User: The target is a glutaredoxin-type arsenate reductase from a Poribacteria bacterium: MAKDWTLYHNPGCSKSRAAMAYLTDEGIDVDVVEYLDAPPTEGDIRNLLGKLGLAVRDIIRDGEDEYDEAGLGDETLSDGALIAAIVKQPILLQRPIIVRGDSAVIGRPTETIDDLR

The starting minibinder is: SHRRFRIYVDEVPEKYIYFRIRVGGRYVYALYFKRDDRLVFYSSGGVSEELVRAVREVIERLR

Modelled complex:
Amino acid sequence: MAKDWTLYHNPGCSKSRAAMAYLTDEGIDVDVVEYLDAPPTEGDIRNLLGKLGLAVRDIIRDGEDEYDEAGLGDETLSDGALIAAIVKQPILLQRPIIVRGDSAVIGRPTETIDDLR
Amino acid sequence: SHRRFRIYVDEVPEKYIYFRIRVGGRYVYALYFKRDDRLVFYSSGGVSEELVRAVREVIERLR
Repeated sequence: MAKDWTLYHNPGCSKSRAAMAYLTDEGIDVDVVEYLDAPPTEGDIRNLLGKLGLAVRDIIRDGEDEYDEAGLGDETLSDGALIAAIVKQPILLQRPIIVRGDSAVIGRPTETIDDLR
Repeated sequence: SHRRFRIYVDEVPEKYIYFRIRVGGRYVYALYFKRDDRLVFYSSGGVSEELVRAVREVIERLR
């Protein structure tokens, strides 16, 4: 019974909580992925980038200590190196991400979820 | 006697209450919508009647 909608959720993030509340209030049955506990694979991240239509750096949180610790400010780093960094430290992944079918959005602001309706 | 779960109220915005509930080694989430008195759970396991009642008790204290 695969659900059509998926939410990549961080319960410590207010925007992630707002996305969950928005989807719930709209009566949308969503599959919740707690990506900090079950980190995405490199394949998962490449798949998400395709659905988002974004570059890797568009989904990296550059305000996290882990960003500086991994030296991700180096603009010569390959996409593969950046993806590997997210896999190693999933806190680096921008959230929330909402997926429906072949499309996805970053829920910032929360109303961006409407692009998937 | 001993509670099998711990309920956190992570957010109480104008329209809803967001619950995070520790059940053993996992989390269950609940959203309560104030306008229509609707309580919705997200759980990979079941949601016991005991848990529903406990969350409802917290809601009543927050009103």

Where do they meet?

Expert: The binder's sheet lies against a target helix carrying R17, M20, A21, T24 and D25, and reaches neighbouring strand residues H9, V32 and E34. Every structure and binding outcome here is computed, not measured.

User: Would V12E hurt the binder's grip?

Expert: No, it is predicted to improve it, and becomes the parent, the design to beat. Neither side chain at this first-strand position steadily touches the target, so the effect seems indirect. Binder E11 loses its salt bridge to target R17 and Y29 leaves target P11, while binder D10, Y18 and R20 gain contact with target R17, H9 and P11, respectively.

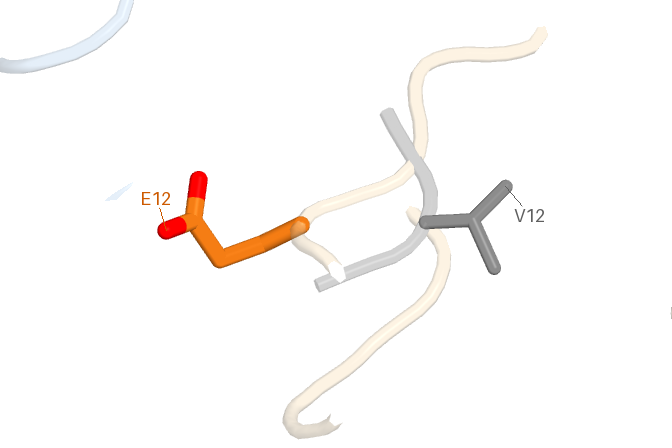
V12E, with no target residue close enough to draw; close-ups show old side chains gray, new ones orange and target residues blue. These views use one predicted model apiece and draw its polar contacts as dashes; some don't hold up in repeat predictions, and the text doesn't count them.

User: Would swapping the parent for L31F+R38N be an improvement?

Expert: No, a predicted setback, so the parent stays. On the third strand, F31 covers target M20, A21 and T24 as leucine does. On the fourth, neutral N38 gives up arginine's salt bridge to target D25, a plausible but unisolated cause.

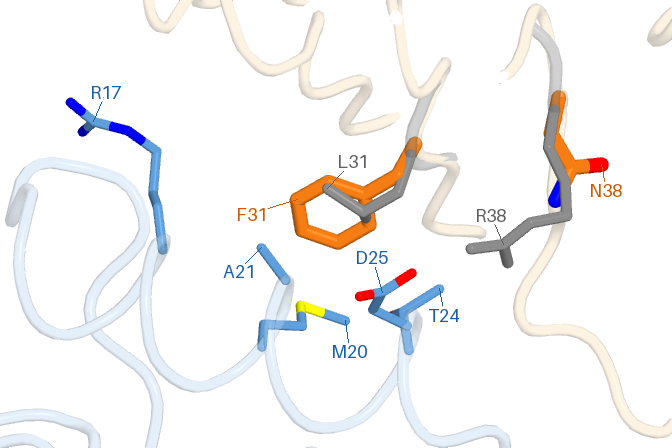
L31F+R38N beside target M20, A21, T24 and D25.

User: Is Y29R+Y42S a better binder than the parent?

Expert: No, it is predicted to be far poorer, with no reliable docking. The parent's third-strand Y29 rests against target H9, M20 and V32 and hydrogen-bonds to E34, while its loop residue Y42 engages target D29, V30 and V32. Both rings go together, so blame cannot be divided.

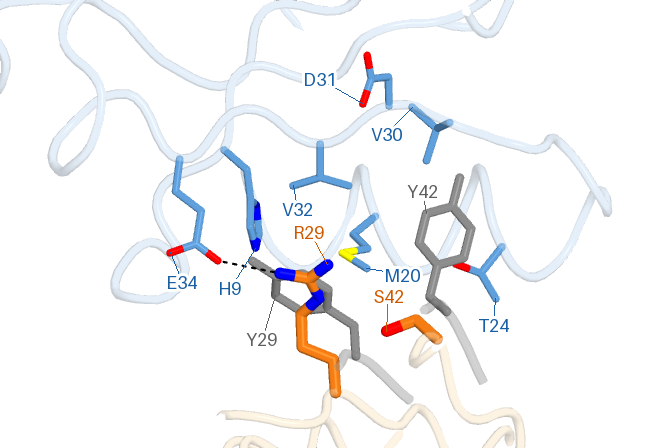
Y29R+Y42S near target H9, M20, V30, V32 and E34.

User: Would L31K+Y42D weaken the grip?

Expert: Yes, severely in the prediction, which finds no convincing placement. Lysine brings charge to the largely nonpolar patch around target M20 and A21, and aspartate might repel target D29.

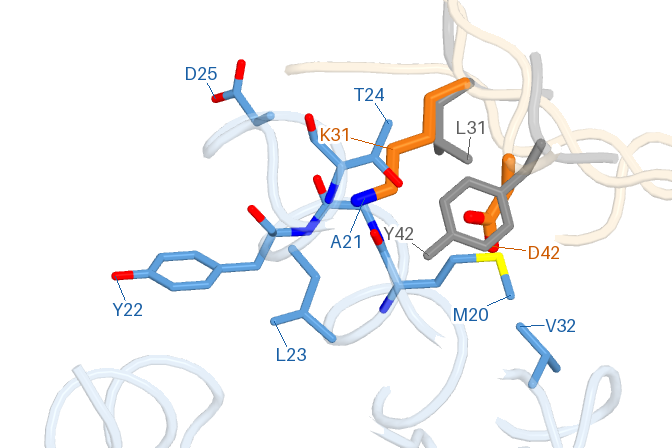
L31K+Y42D laid onto the parent's pose, near target M20, A21, T24 and V32.

User: Would moving to E14Y+Y42V help?

Expert: Yes, a large predicted improvement, and this is the new parent. Loop position 14 makes no steady target contact either way. V42 gives up tyrosine's hydrogen bonds and only grazes target T24, V30 and V32, while the backbone of binder S43 gains a hydrogen bond to target K3. A smaller residue may let the loop settle, though neither replacement is isolated.

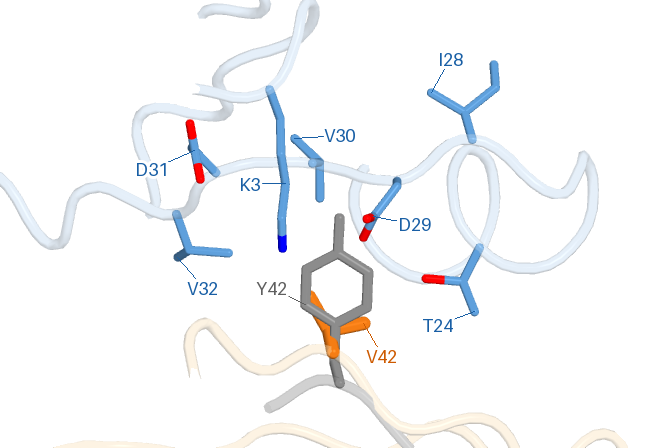
Y42V near target K3, T24, V30 and V32.

User: Does L31W+V40L bind better than this parent?

Expert: No, far worse by prediction, and its position is uncertain. Binder L31 and fourth-strand V40 both lean on target T24, so enlarging both may crowd the helix.

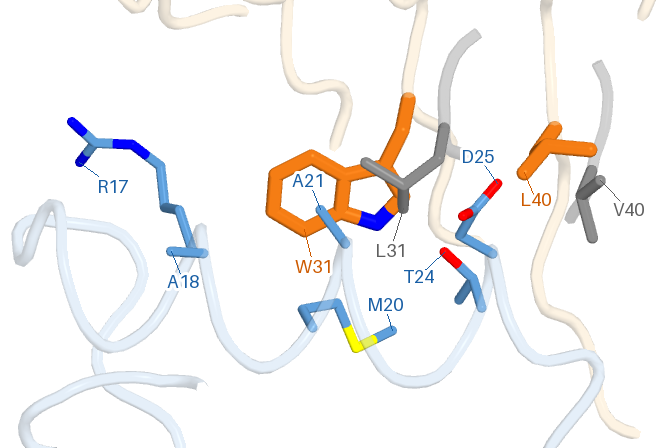
L31W+V40L beside target M20, A21 and T24.

User: Would Y18E+V40T hurt?

Expert: Yes, predicted binding falls sharply, with no dependable complex. The parent's second-strand Y18 hydrogen-bonds to target H9 and lies against H9, R17 and M20, a surface glutamate probably cannot cover. Threonine also makes the contact with target T24 more polar.

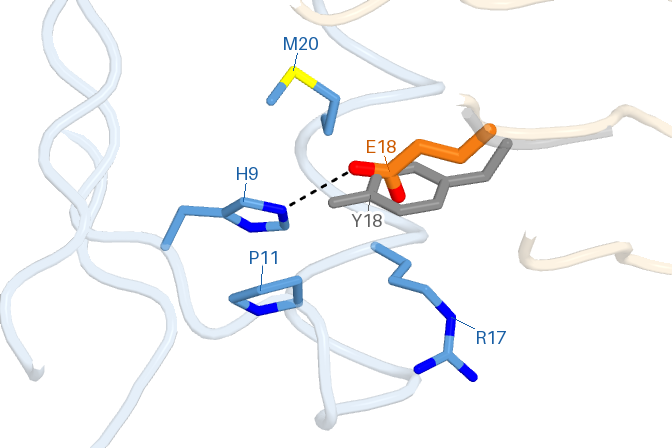
Y18E near target H9, P11, R17 and M20.

User: Would Y29Q improve on the parent?

Expert: No, it is a large predicted setback. Glutamine hydrogen-bonds to target H9 and E34 and still touches M20, but loses V32. Elsewhere, binder R20 gains a salt bridge to target D37 and the bond to target K3 disappears. This lone replacement suggests that polar contacts cannot substitute for the ring's packing.

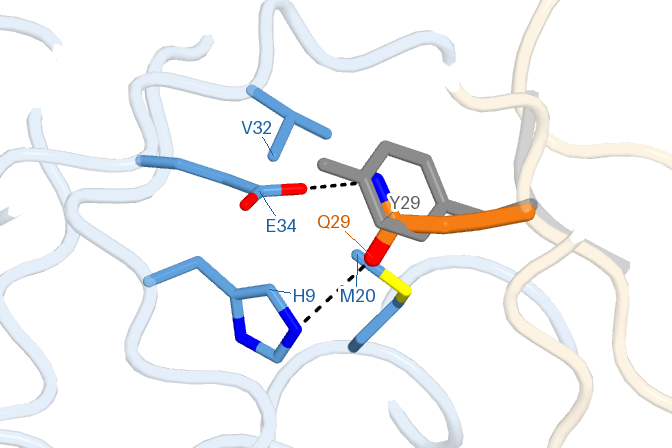
Y29Q among target H9, M20, V32 and E34.

User: Is R35K+V42Y the better binder?

Expert: No, it is modelled as much poorer. Loop position 35 stays clear of the target. Compared with valine's light touch, Y42 makes extensive contact with target M20, T24, D29 and V30 and hydrogen-bonds to T24 and the I28 backbone, though the bond to target K3 goes. The contacts alone do not explain so large a drop.

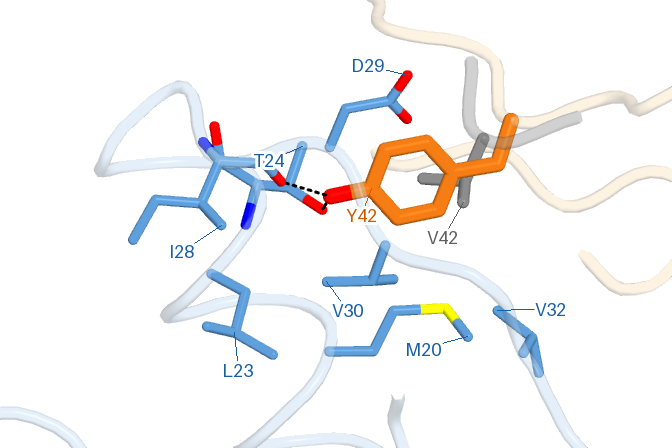
V42Y near target M20, T24, I28, D29 and V30.

User: Would D10L+L31K loosen the hold?

Expert: Yes, greatly, according to a prediction that cannot place the binder with confidence. Leucine cannot form first-strand D10's salt bridge with target R17, and lysine again brings charge to the patch at target M20 and A21.

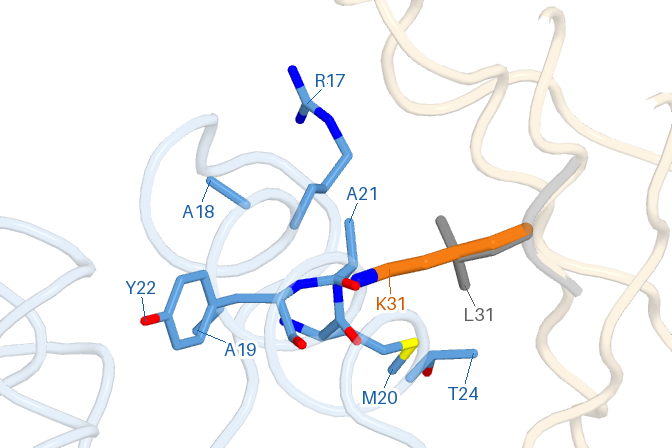
L31K laid onto the parent's pose, near target M20, A21 and T24.

User: Would switching to L31H+F33I be a gain?

Expert: No, a major computed setback, without a trustworthy docking. The parent's third-strand F33 spreads over target A21, T24 and D25, next to binder L31. A more polar histidine and a smaller, branched isoleucine probably cover this helix face poorly.

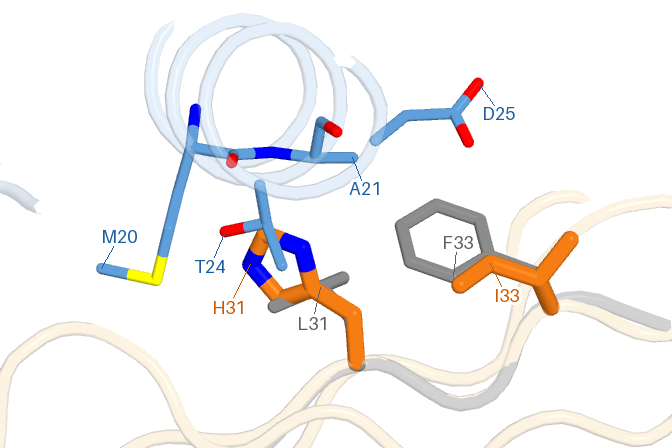
L31H+F33I laid onto the parent's pose, beside target M20, A21, T24 and D25.

User: Does Y18L+L31A beat the parent?

Expert: No, it is predicted to bind far less well. L18 touches target R17 and A21 but loses H9, including the hydrogen bond, and A31 reaches only target T24. Neither now covers target M20, suggesting that nonpolar side chains also need enough reach.

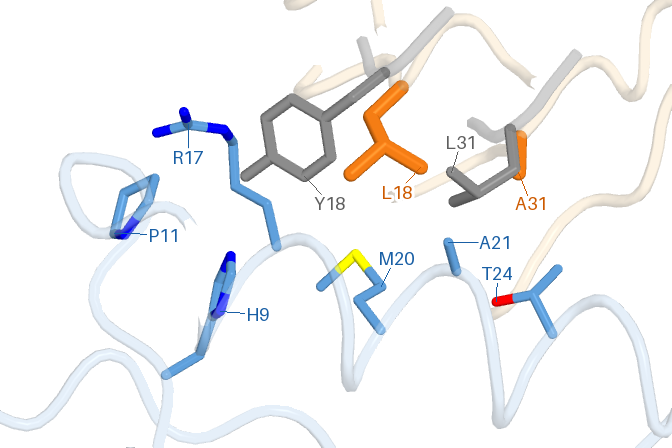
Y18L+L31A near target H9, R17, M20, A21 and T24.

User: Would F33R harm binding?

Expert: Yes, the predicted loss is large, and no reliable arrangement emerges. Arginine could in principle pair with target D25, but this single replacement suggests that the ring lying over target A21 and T24 matters more.

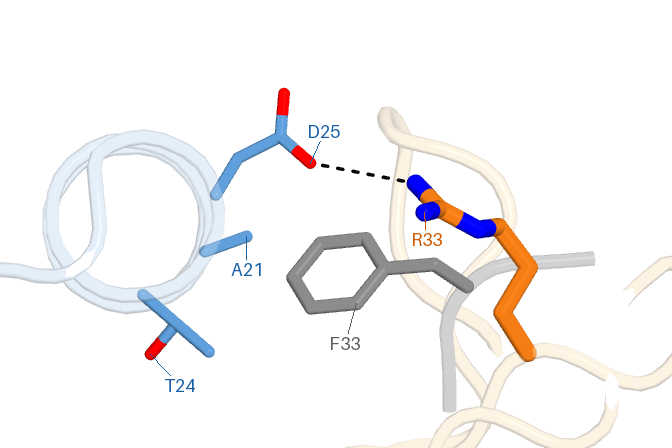
F33R beside target A21, T24 and D25.

User: Would trading the parent for V42Y+V52I pay off?

Expert: No, it is a large predicted setback. Position 52, in the binder's helix, has no steady target contact. Y42 again reaches target M20, T24, I28, D29 and V30, and the bond to target K3 is lost. Two such results with different partners point toward tyrosine as the liability, despite its contacts.

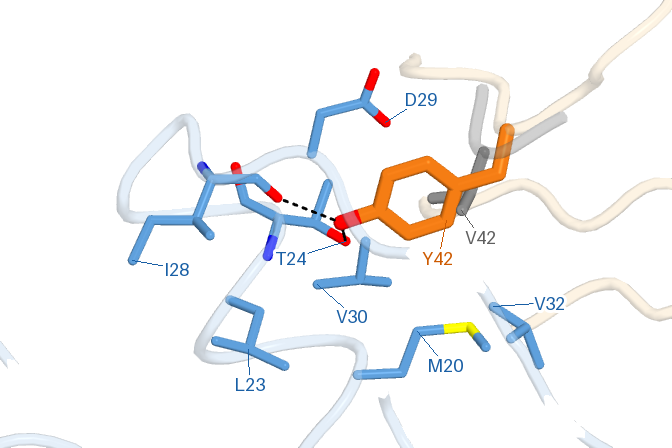
V42Y near target M20, T24, I28, D29 and V30.

User: Is F33N+V40F a stronger binder?

Expert: No, far weaker in the model. N33 loses the ring's contacts, F40 still touches target T24, and the binder shifts. Binder K15 and Y16 now engage target D25 while R38 lets go of it, and binder E12 meets target R17. These new contacts apparently do not compensate.

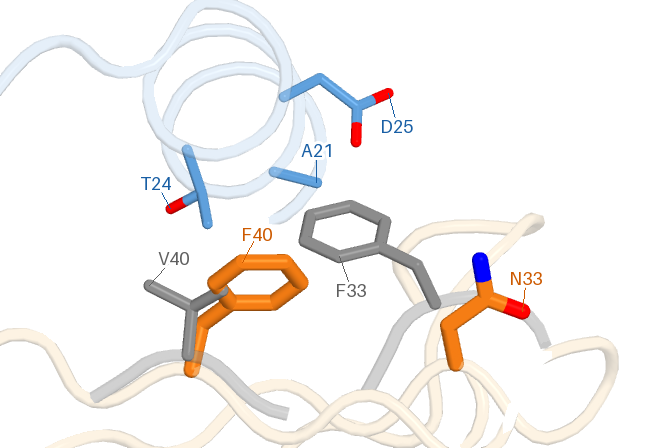
F33N+V40F beside target A21, T24 and D25.

User: Would F33H+V40L cost any grip?

Expert: Yes, a great deal by prediction, leaving the placement uncertain. Histidine keeps a ring over target A21 but is smaller and more polar, and leucine adds bulk at target T24. Either could contribute.

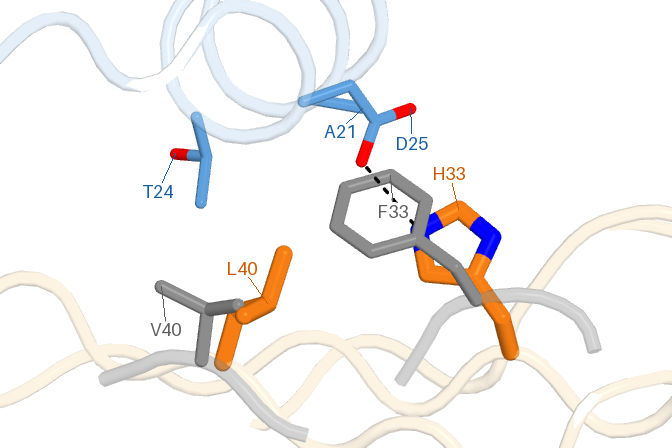
F33H+V40L beside target A21, T24 and D25.

User: Would adopting Y29L+L31I be an advance?

Expert: No, a large predicted setback. I31 keeps leucine's contacts, but L29 only brushes target H9, M20, V32 and E34 and cannot supply tyrosine's hydrogen bond. Binder R20 gains a salt bridge to target D37, and the bond to target K3 goes. Losing the ring is the likelier cause.

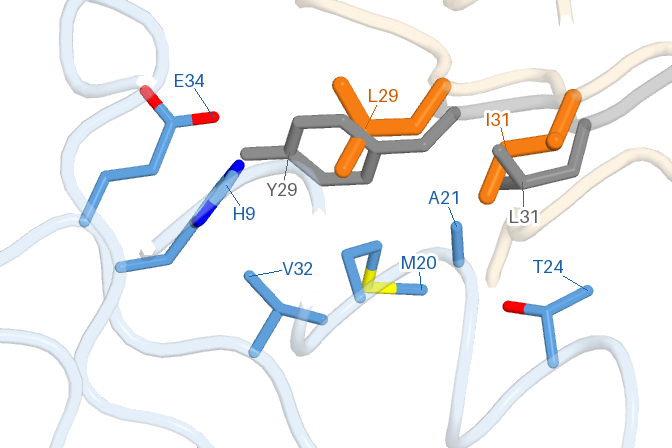
Y29L+L31I near target H9, M20, A21, T24, V32 and E34.

User: Is L31F+V42Q better than the parent?

Expert: Yes, it is the better binder by prediction, and is kept. F31 retains target M20, A21 and T24. Where valine makes only glancing contact, Q42 hydrogen-bonds to target T24 and the backbones of I28 and V30, and rests against D29 and V30. Binder Y27 gains target E34, while binder Y18 leaves target M20 and the bond to target K3 goes, so that bond seems dispensable. Glutamine may satisfy this polar edge without tyrosine's bulk, but the two replacements share the credit.

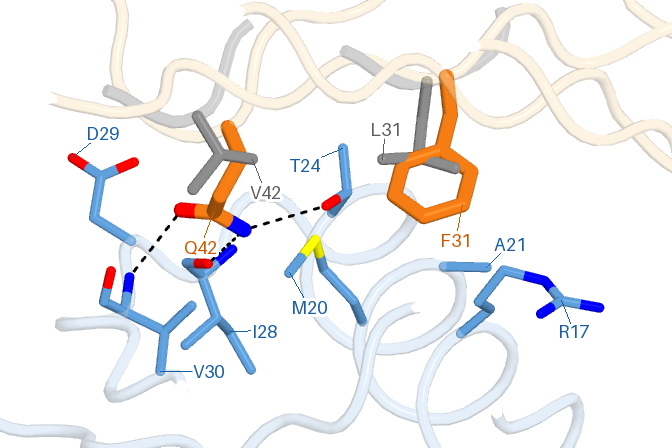
L31F+V42Q near target M20, A21, T24, I28, D29 and V30.

User: Which design comes out best overall?

Expert: That one, carrying V12E+E14Y+L31F+Y42Q relative to the start. It has a confidently modelled interface and is predicted to bind far better than the starting design: SHRRFRIYVDEEPYKYIYFRIRVGGRYVYAFYFKRDDRLVFQSSGGVSEELVRAVREVIERLR

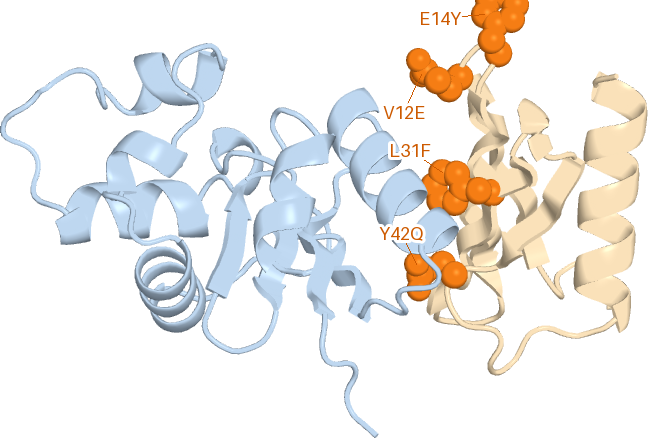
The final complex, with the target pale blue, the binder pale orange and side chains that differ from the start as orange spheres.

User: What does this target want from a binder?

Expert: The predictions favor a nonpolar and aromatic sheet face over target M20, A21 and T24, with leucine or phenylalanine at binder position 31, phenylalanine at 33 and valine at 40. They favor tyrosines at 18 and 29, which combine packing with hydrogen bonds to target H9 and E34. At the rim, the best design pairs binder D10 with target R17, binder R20 with target E34, and binder R38 with target D25, and it uses glutamine at 42 to reach the target's loop backbone.

The single replacements argue against giving up the rings at 29 and 33. With less certainty, because they come in pairs, the other steps disfavor charge, alanine or tryptophan at 31, losing tyrosine at 18, extra bulk at 40 and tyrosine at 42. Added contacts alone do not ensure better predicted binding.